# Fitting a nanobody to a Marinomonas YdhG-like protein

The starting design is a nanobody (VHH) that settles into no reliable position on its target, a YdhG-like domain-containing protein from Marinomonas. Every structure and outcome here is computed, and none comes from measurement.

Target sequence: MTSPVSNFIDHYIQHAASAMRDDLHEIIDIMTLIAPDAELSFDLGIPYFQQESDWLFGVAARQDHLCIYFSDTSLFYSFAQRLNHAQFGENCLRFHRLNEINVNVFTELLSQIKASAVKRNRERQAHHLH

Starting nanobody: QVQLVESGGGVVQPGRSLRLSCAASGFTVSSYLTGWYRQAPGKQRELVASIDDENGIAYYADSVKGRFTISRDNSKNTMYLQMNSLKPEDTAVYYCAKLGDSEVPREPPVWGQGTQVTVSS

Predicted starting complex, target first:
């Protein structure tokens, strides 16, 4: 049913603004689908996903917007014009509501972040064999 | 440059209280997501409590909820963890940490050296 991490996540969502609670649930569901082998954690004080010590992405709810954090920001410029109504900061993507952005493009970004992390891990192991 | 110094640990009997302090330098505690973590021997470090930088809302592990309170004093640039009704299971080294802010969430956490809390009869 629930794990200790799930209780942190549930508590976090409960304290978010009511308009964003469904968005948080949906974002976490999308992230889970993209990275099914990743661990959902609260160790950084927000919901985030990590796999084999590689940080992937996370989500925070602010008073009037959502912040999505990414372990690899090299893709931000290539996605910026495709994610209208979102603001790209240095390490985060900000938007007010999930239904204001193109969720298919958002999901594609998450998939490419996951793929980048897998590639880095394979190359690290092959290159620094060991 | 950035430094975090924990204090206030000790050996106490079950049911007693301790207040941990975390003096920060090199950054402003209210501008970052911050938290308290603990690590028992042979176990992984775990989040105990965190406090949001924007709205000041605190989040707690279920094992400490209702017993521990995280807070900060911005005038002293210091974080606190009030630990009440201590149990033997709370025995660990406690660390405070500076986490990322909304603009730089990928930076590694900055940890203090830790302060030992031992709860035993």
């Amino acid at each position: 049913m629930t794990s200790p991490v799930s209780n942190f996540i549930d508590h976090y969502i409960q304290h978010a603004a009511s308009a964003m609670r469904d968005d948080l649930h949906e974002i976490i569901d999308i992230m889970t689908l993209i990275a099914p082998d990743a661990e959902l954690s609260f160790d950084l004080g927000i919901p985030y996903f990590q796999q084999e010590s590689d940080w992937l992405f996370g989500v925070a709810a602010r008073q009037d917007h959502l912040c999505i954090y990414f372990s690899d920001t090299s893709l931000f410029y290539s996605f910026a014009q495709r994610l209208n109504h979102a603001q790209f900061g240095e390490n985060c993507l900000r938007f007010h509501r999930l239904n204001e952005i193109n969720v298919n493009v958002f999901t594609e970004l998450l998939s490419q972040i996951k793929a980048s992390a897998v590639k880095r891990n394979r190359e690290r192991q092959a290159h620094h064999l060991h | 440059q950035v430094q975090l110094v924990e204090s206030g640990g000790g050996v106490v009997q079950p049911g007693r209280s301790l207040r941990l302090s975390c003096a920060a330098s090199g950054f402003t505690v209210s501008s970052y997501l911050t938290g308290w973590y603990r690590q028992a021997p042979g176990k992984q470090r775990e989040l105990v409590a965190s406090i949001d930088d924007e709205n000041g809302i605190a989040y707690y592990a279920d094992s400490v909820k209702g017993r521990f309170t995280i807070s900060r004093d911005n005038s002293k640039n210091t974080m606190y963890l009030q630990m009440n009704s201590l149990k033997p299971e709370d025995t660990a080294v406690y660390y405070c940490a500076k986490l990322g802010d909304s603009e730089v969430p990928r930076e590694p956490p900055v940890w203090g050296q830790g302060t030992q809390v031992t709860v035993s009869s």

Residues are numbered sequentially along each chain, not by an antibody scheme. Every change is made in the binder, and each trial is compared with the parent, the best design so far.

## Trial 1: Y59R+S102N

Problem: Y59 in CDR2 and S102 in CDR3 have no dependable contacts. What happens when an aromatic ring gives way to a positive charge, and a hydroxyl to an amide?

Solution: Predicted binding is weaker, and the parent stays. The variant's placement is also uncertain, so contacts cannot explain the loss.

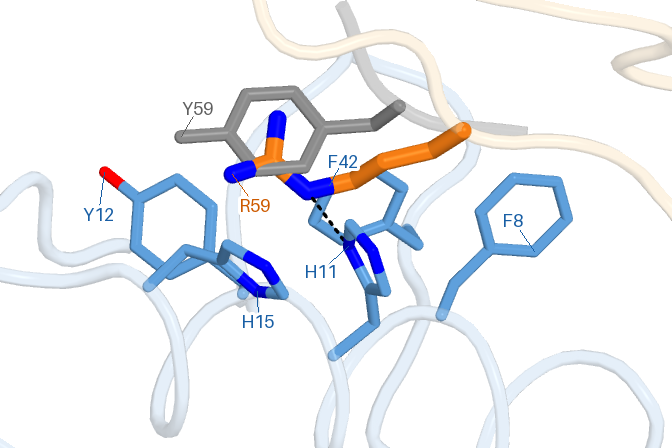
Y59R with target F8, H11, Y12, H15 and F42, showing the old side chain in gray, the new one in orange and target residues in blue. Each close-up shows one of several predicted models, with close polar atoms joined by dashes; only those that persist from model to model count as bonds in the text.

## Trial 2: R106T

Problem: R106 in CDR3 has no identifiable partner. How does a short, neutral threonine compare with this long, charged residue?

Solution: The variant is predicted to bind worse and is dropped. Without a trustworthy pose, the reason remains open.

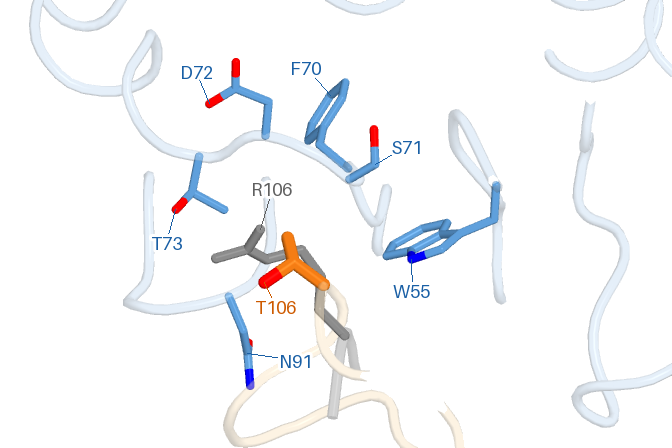
R106T with target W55, F70, D72 and N91.

## Trial 3: L99Y+V104I

Problem: Neither L99 nor V104, both in CDR3, can be placed against the target. What does enlarging both do?

Solution: It weakens predicted binding, so neither change is kept. The binder still lacks a clear position, and the loss cannot be traced to either residue.

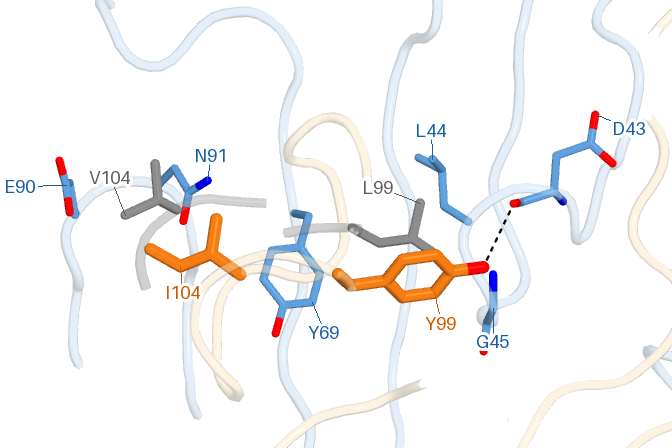
L99Y+V104I with target D43, L44, G45, Y69 and N91.

## Trial 4: Y59L+P109S

Problem: Y59 in CDR2 and P109 in CDR3 have no established contacts. What follows from replacing the aromatic ring with leucine and the rigid proline with serine?

Solution: The pair is predicted to bind worse and is set aside. No reliable interface emerges to show why.

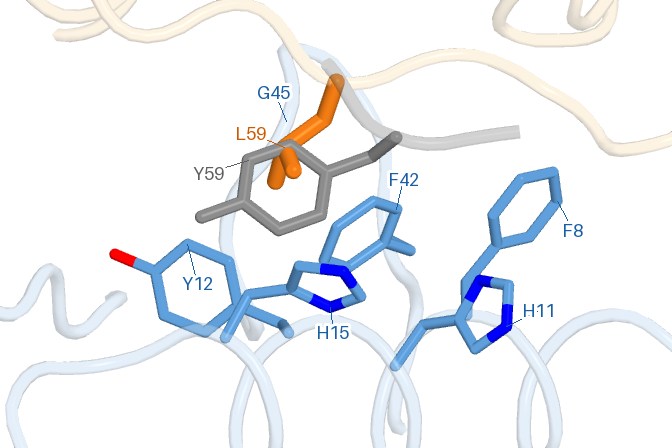
Y59L with target F8, H11, Y12, H15 and F42.

## Trial 5: D53W+E54P

Problem: D53 and E54 are acidic CDR2 neighbours whose partners are unresolved. How does the loop fare with a bulky tryptophan and a proline instead?

Solution: Predicted binding is weaker, leaving the start as the parent. Charge, size and backbone freedom all shift together, and the uncertain pose cannot separate them.

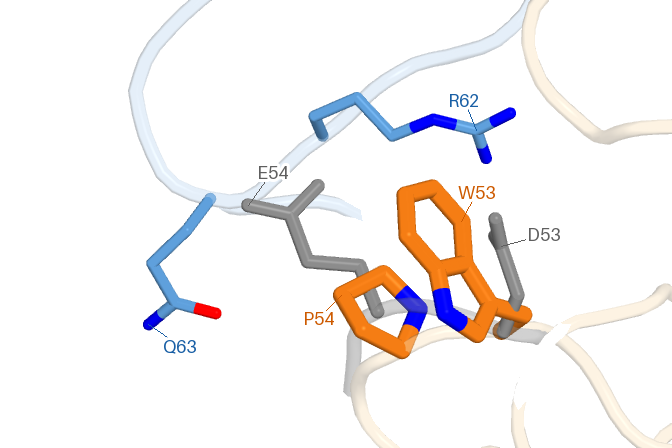
D53W+E54P with target R62 and Q63.

## Trial 6: L33I

Problem: L33 in CDR1 has no dependable contact. Isoleucine is the same size but branches closer to the backbone. Does that matter?

Solution: This variant is predicted to bind better and becomes the parent. The binder now takes a defined position, with I33 resting against target G45. Glycine leaves its backbone accessible, and isoleucine's shape probably suits that surface better than leucine's.

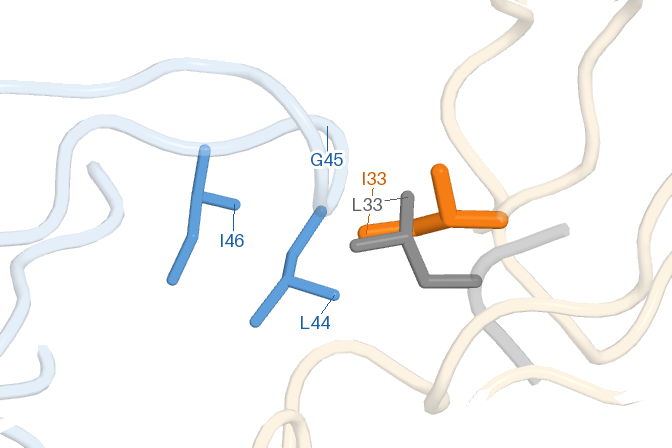
L33I with target L44, G45 and I46.

## Trial 7: P105I+R106F

Problem: In CDR3, P105 lies against target I46 and Y69, while R106 leans on target W55 and hydrogen-bonds to target N91. What do isoleucine and phenylalanine do here?

Solution: Predicted binding is stronger, and both changes carry forward. I105 keeps the proline's partners, and F106 nestles among target L44, I46, Y48, W55 and Y69. The arginine's hydrogen bond disappears, as does one from binder S102 to target R62. Covering this hydrophobic, aromatic patch plausibly outweighs those losses, though neither change is tested alone.

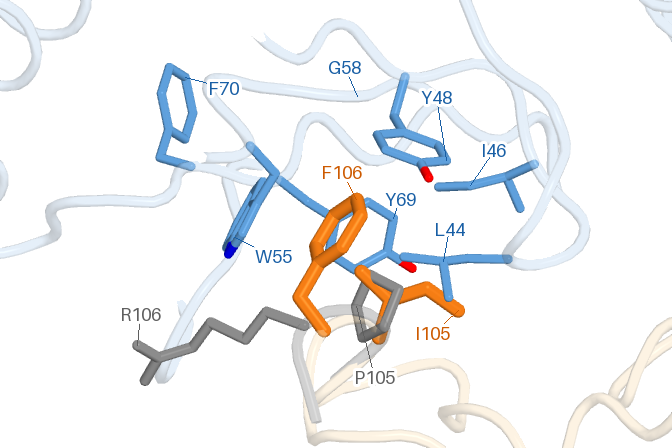
P105I+R106F with target L44, I46, Y48, W55 and Y69.

## Trial 8: I33L+L99I

Problem: I33 in CDR1 meets target G45, and L99 in CDR3 meets target L44. What happens when the two isomers trade places?

Solution: The design is predicted to bind far worse, and the parent stands. Both residues keep their partners, so the contacts do not explain so large a drop. Trial 6 suggests that returning to L33 contributes, but the share of L99I is unknown.

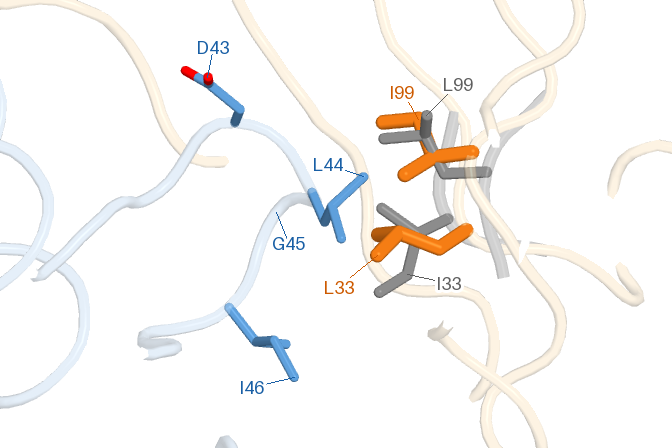
I33L+L99I with target D43, L44, G45 and I46.

## Trial 9: I33K+D53Q

Problem: I33 sits on target G45, and D53 in CDR2 forms a salt bridge with target R62. What comes of adding a positive charge at the first position and neutralizing the second?

Solution: Predicted binding is weaker, and both changes are discarded. K33 stays on target G45 and hydrogen-bonds to its backbone, but Q53 only grazes target R62. Binder D52 and E54 lose their bridges to that arginine, and binder L99 leaves target L44. In exchange, binder Y37 reaches target D43, while binder D101 meets target I46 and bridges to target R62. These gains apparently cannot repay the disruption of the acidic CDR2 cluster.

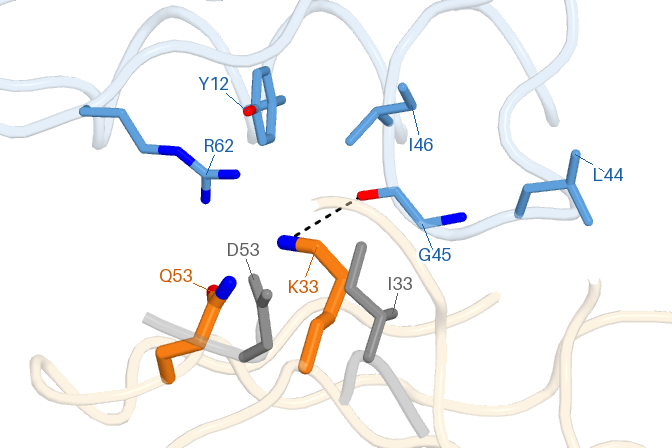
I33K+D53Q with target L44, G45, I46 and R62.

## Trial 10: I57S+F106V

Problem: I57 in CDR2 rests on target H15, while F106 in CDR3 spans target L44, I46, Y48, W55 and Y69. How do smaller side chains fare?

Solution: The variant is predicted to bind worse and is not kept. S57 has no lasting contact, and V106 reaches only target W55. Lost nonpolar packing is the likely cause, and either site may contribute.

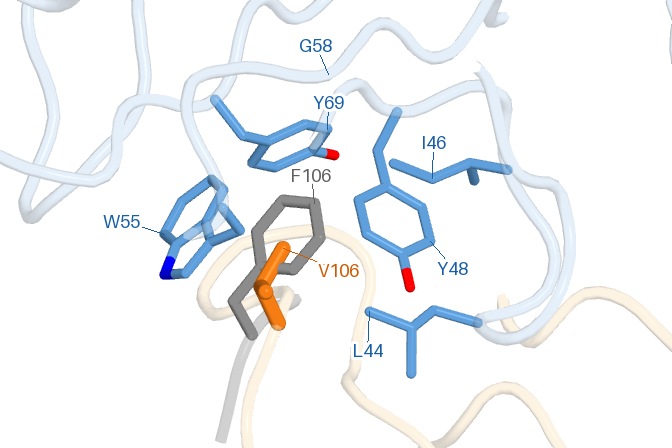
F106V with target L44, I46, Y48, W55 and Y69.

## Trial 11: N55T+D101N

Problem: N55 in CDR2 has no persistent partner, and D101 in CDR3 just brushes target R62 and Y69. What do threonine and asparagine do at these margins?

Solution: Together they give stronger predicted binding and form the new parent. T55 lightly touches target A61 and Q63, while N101 holds no stable contact. Such faint contacts leave the gain unexplained. An effect on loop shape is possible, but neither change can claim the credit.

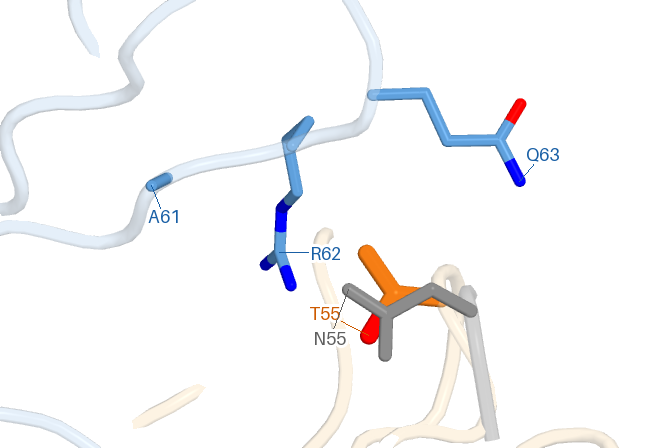
N55T with target A61, R62 and Q63.

## Trial 12: L99F

Problem: L99 in CDR3 presses against target L44. How does an aromatic ring compare?

Solution: With phenylalanine the design is predicted to bind worse, so leucine stays. F99 still meets target L44 and finds no further partner. The larger, flatter side chain may fit this loop less comfortably.

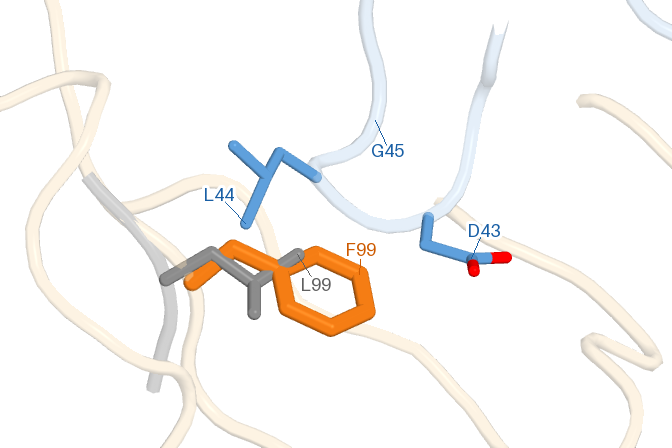
L99F with target D43, L44 and G45.

## Trial 13: E54N+E103D

Problem: E54 in CDR2 lies along target R62 and forms a salt bridge with it. The backbone of E103 in CDR3 hydrogen-bonds to target N91. What if both shorten and the first loses its charge?

Solution: Predicted binding is weaker, and the parent is retained. N54 still touches target R62, but binder D103 now bridges to that arginine in place of the CDR2 acids, and the bond to target N91 is gone. Target I46 also passes from binder I105 to F106. The new bridge seems a poor substitute for the acidic cluster, although the two changes are not separated.

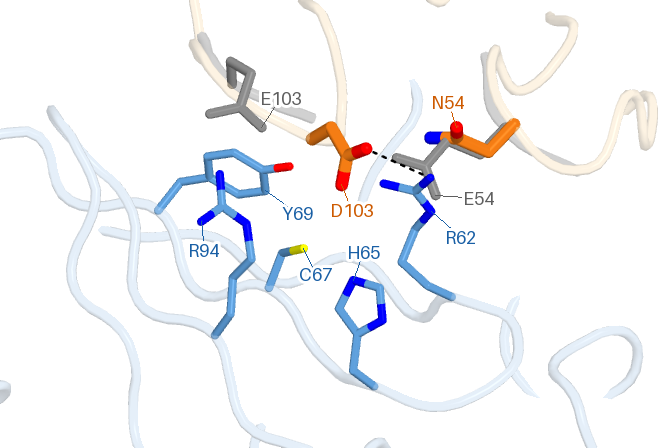
E54N+E103D with target R62, H65, Y69 and R94, with the old binder laid onto the new pose.

## Trial 14: E54D

Problem: E54 pairs with target R62 through both charge and packing. What happens if it shortens but stays acidic?

Solution: Predicted binding is about the same, and the parent keeps E54. D54 remains against target R62 without the salt bridge, and gains hydrogen bonding to target Q63 that involves each residue's backbone. The new bonding may offset the lost bridge.

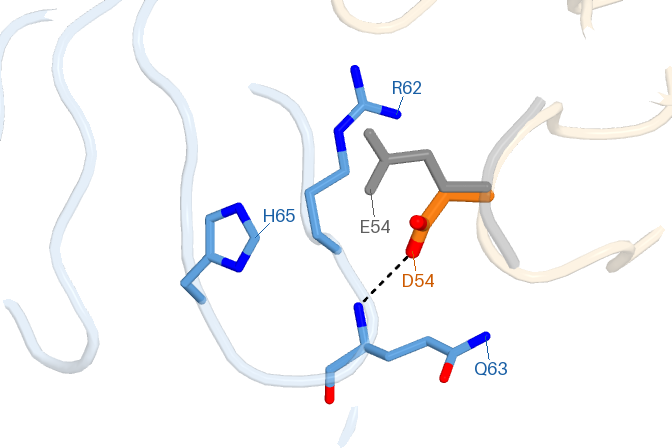
E54D with target R62, Q63 and H65.

## Trial 15: A58G

Problem: A58 in CDR2 makes no sustained contact with the target. What does removing its methyl group do?

Solution: Predicted binding is essentially unchanged, and alanine stays. The new glycine only skims target H11, suggesting that this position contributes little to the interface.

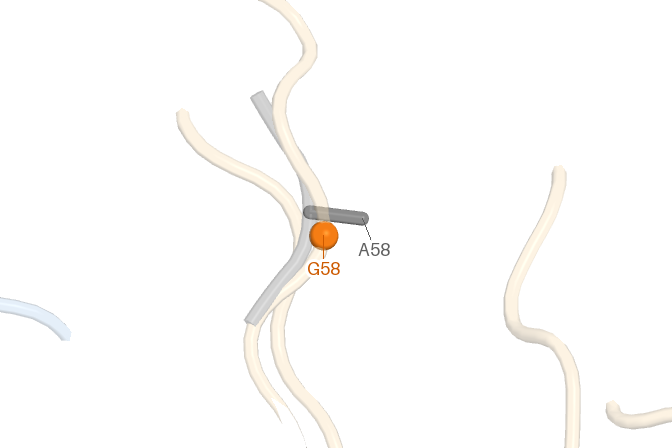
A58G, with no target residue close enough to be drawn.

## What this target wants from a binder

The best design comes from trial 11 and carries L33I+N55T+D101N+P105I+R106F. It is predicted to bind far better than the start, with a confidently modelled interface.

Final nanobody: QVQLVESGGGVVQPGRSLRLSCAASGFTVSSYITGWYRQAPGKQRELVASIDDETGIAYYADSVKGRFTISRDNSKNTMYLQMNSLKPEDTAVYYCAKLGNSEVIFEPPVWGQGTQVTVSS

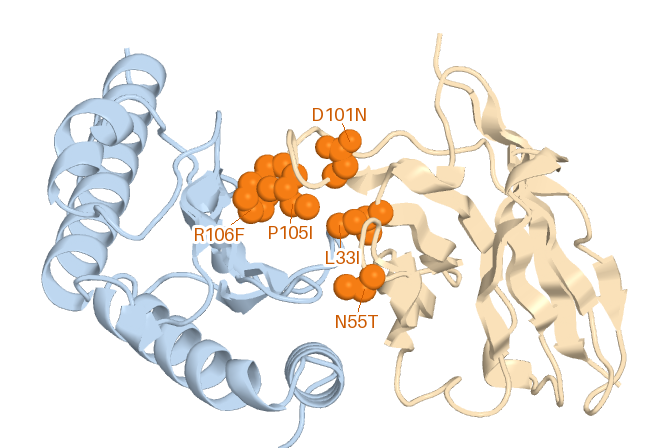
The whole final complex, with the target in pale blue, the binder in pale orange and side chains that differ from the start as orange spheres.

The predictions favor well-fitted hydrophobic side chains on the target's L44 to I46 loop and the nearby strands. Binder I33 covers target G45, binder L99 and P109 meet target L44, and binder I105 lies on target I46 and Y69. The ring of binder F106 reaches across target L44, Y48, W55 and Y69. Alongside, the backbones of binder S102 and E103 hydrogen-bond to target Y69 and N91, respectively.

They also favor acids around target R62, supplied by binder D52, D53 and E54, with aspartate tolerated at 54. Binder T55 and N101 are favored as a pair, for unclear reasons.

On the target's helix, binder I57 meets H15, while the aromatic binder Y59 contacts target F8, H11, Y12 and H15, as well as loop residue F42. The framework takes part too, though no trial varies it: binder L47 and A61 rest on target F8, binder D62 hydrogen-bonds to target N7, and binder Y37 to the backbone of target D43.

In the binder, the predictions most directly disfavor leucine at 33, phenylalanine at 99 and threonine at 106. Paired changes also argue, less conclusively, against lysine at 33, neutralizing the CDR2 acids, replacing Y59, and shrinking I57 or F106. Shape appears to matter alongside hydrophobicity, since even leucine and isoleucine differ in predicted binding.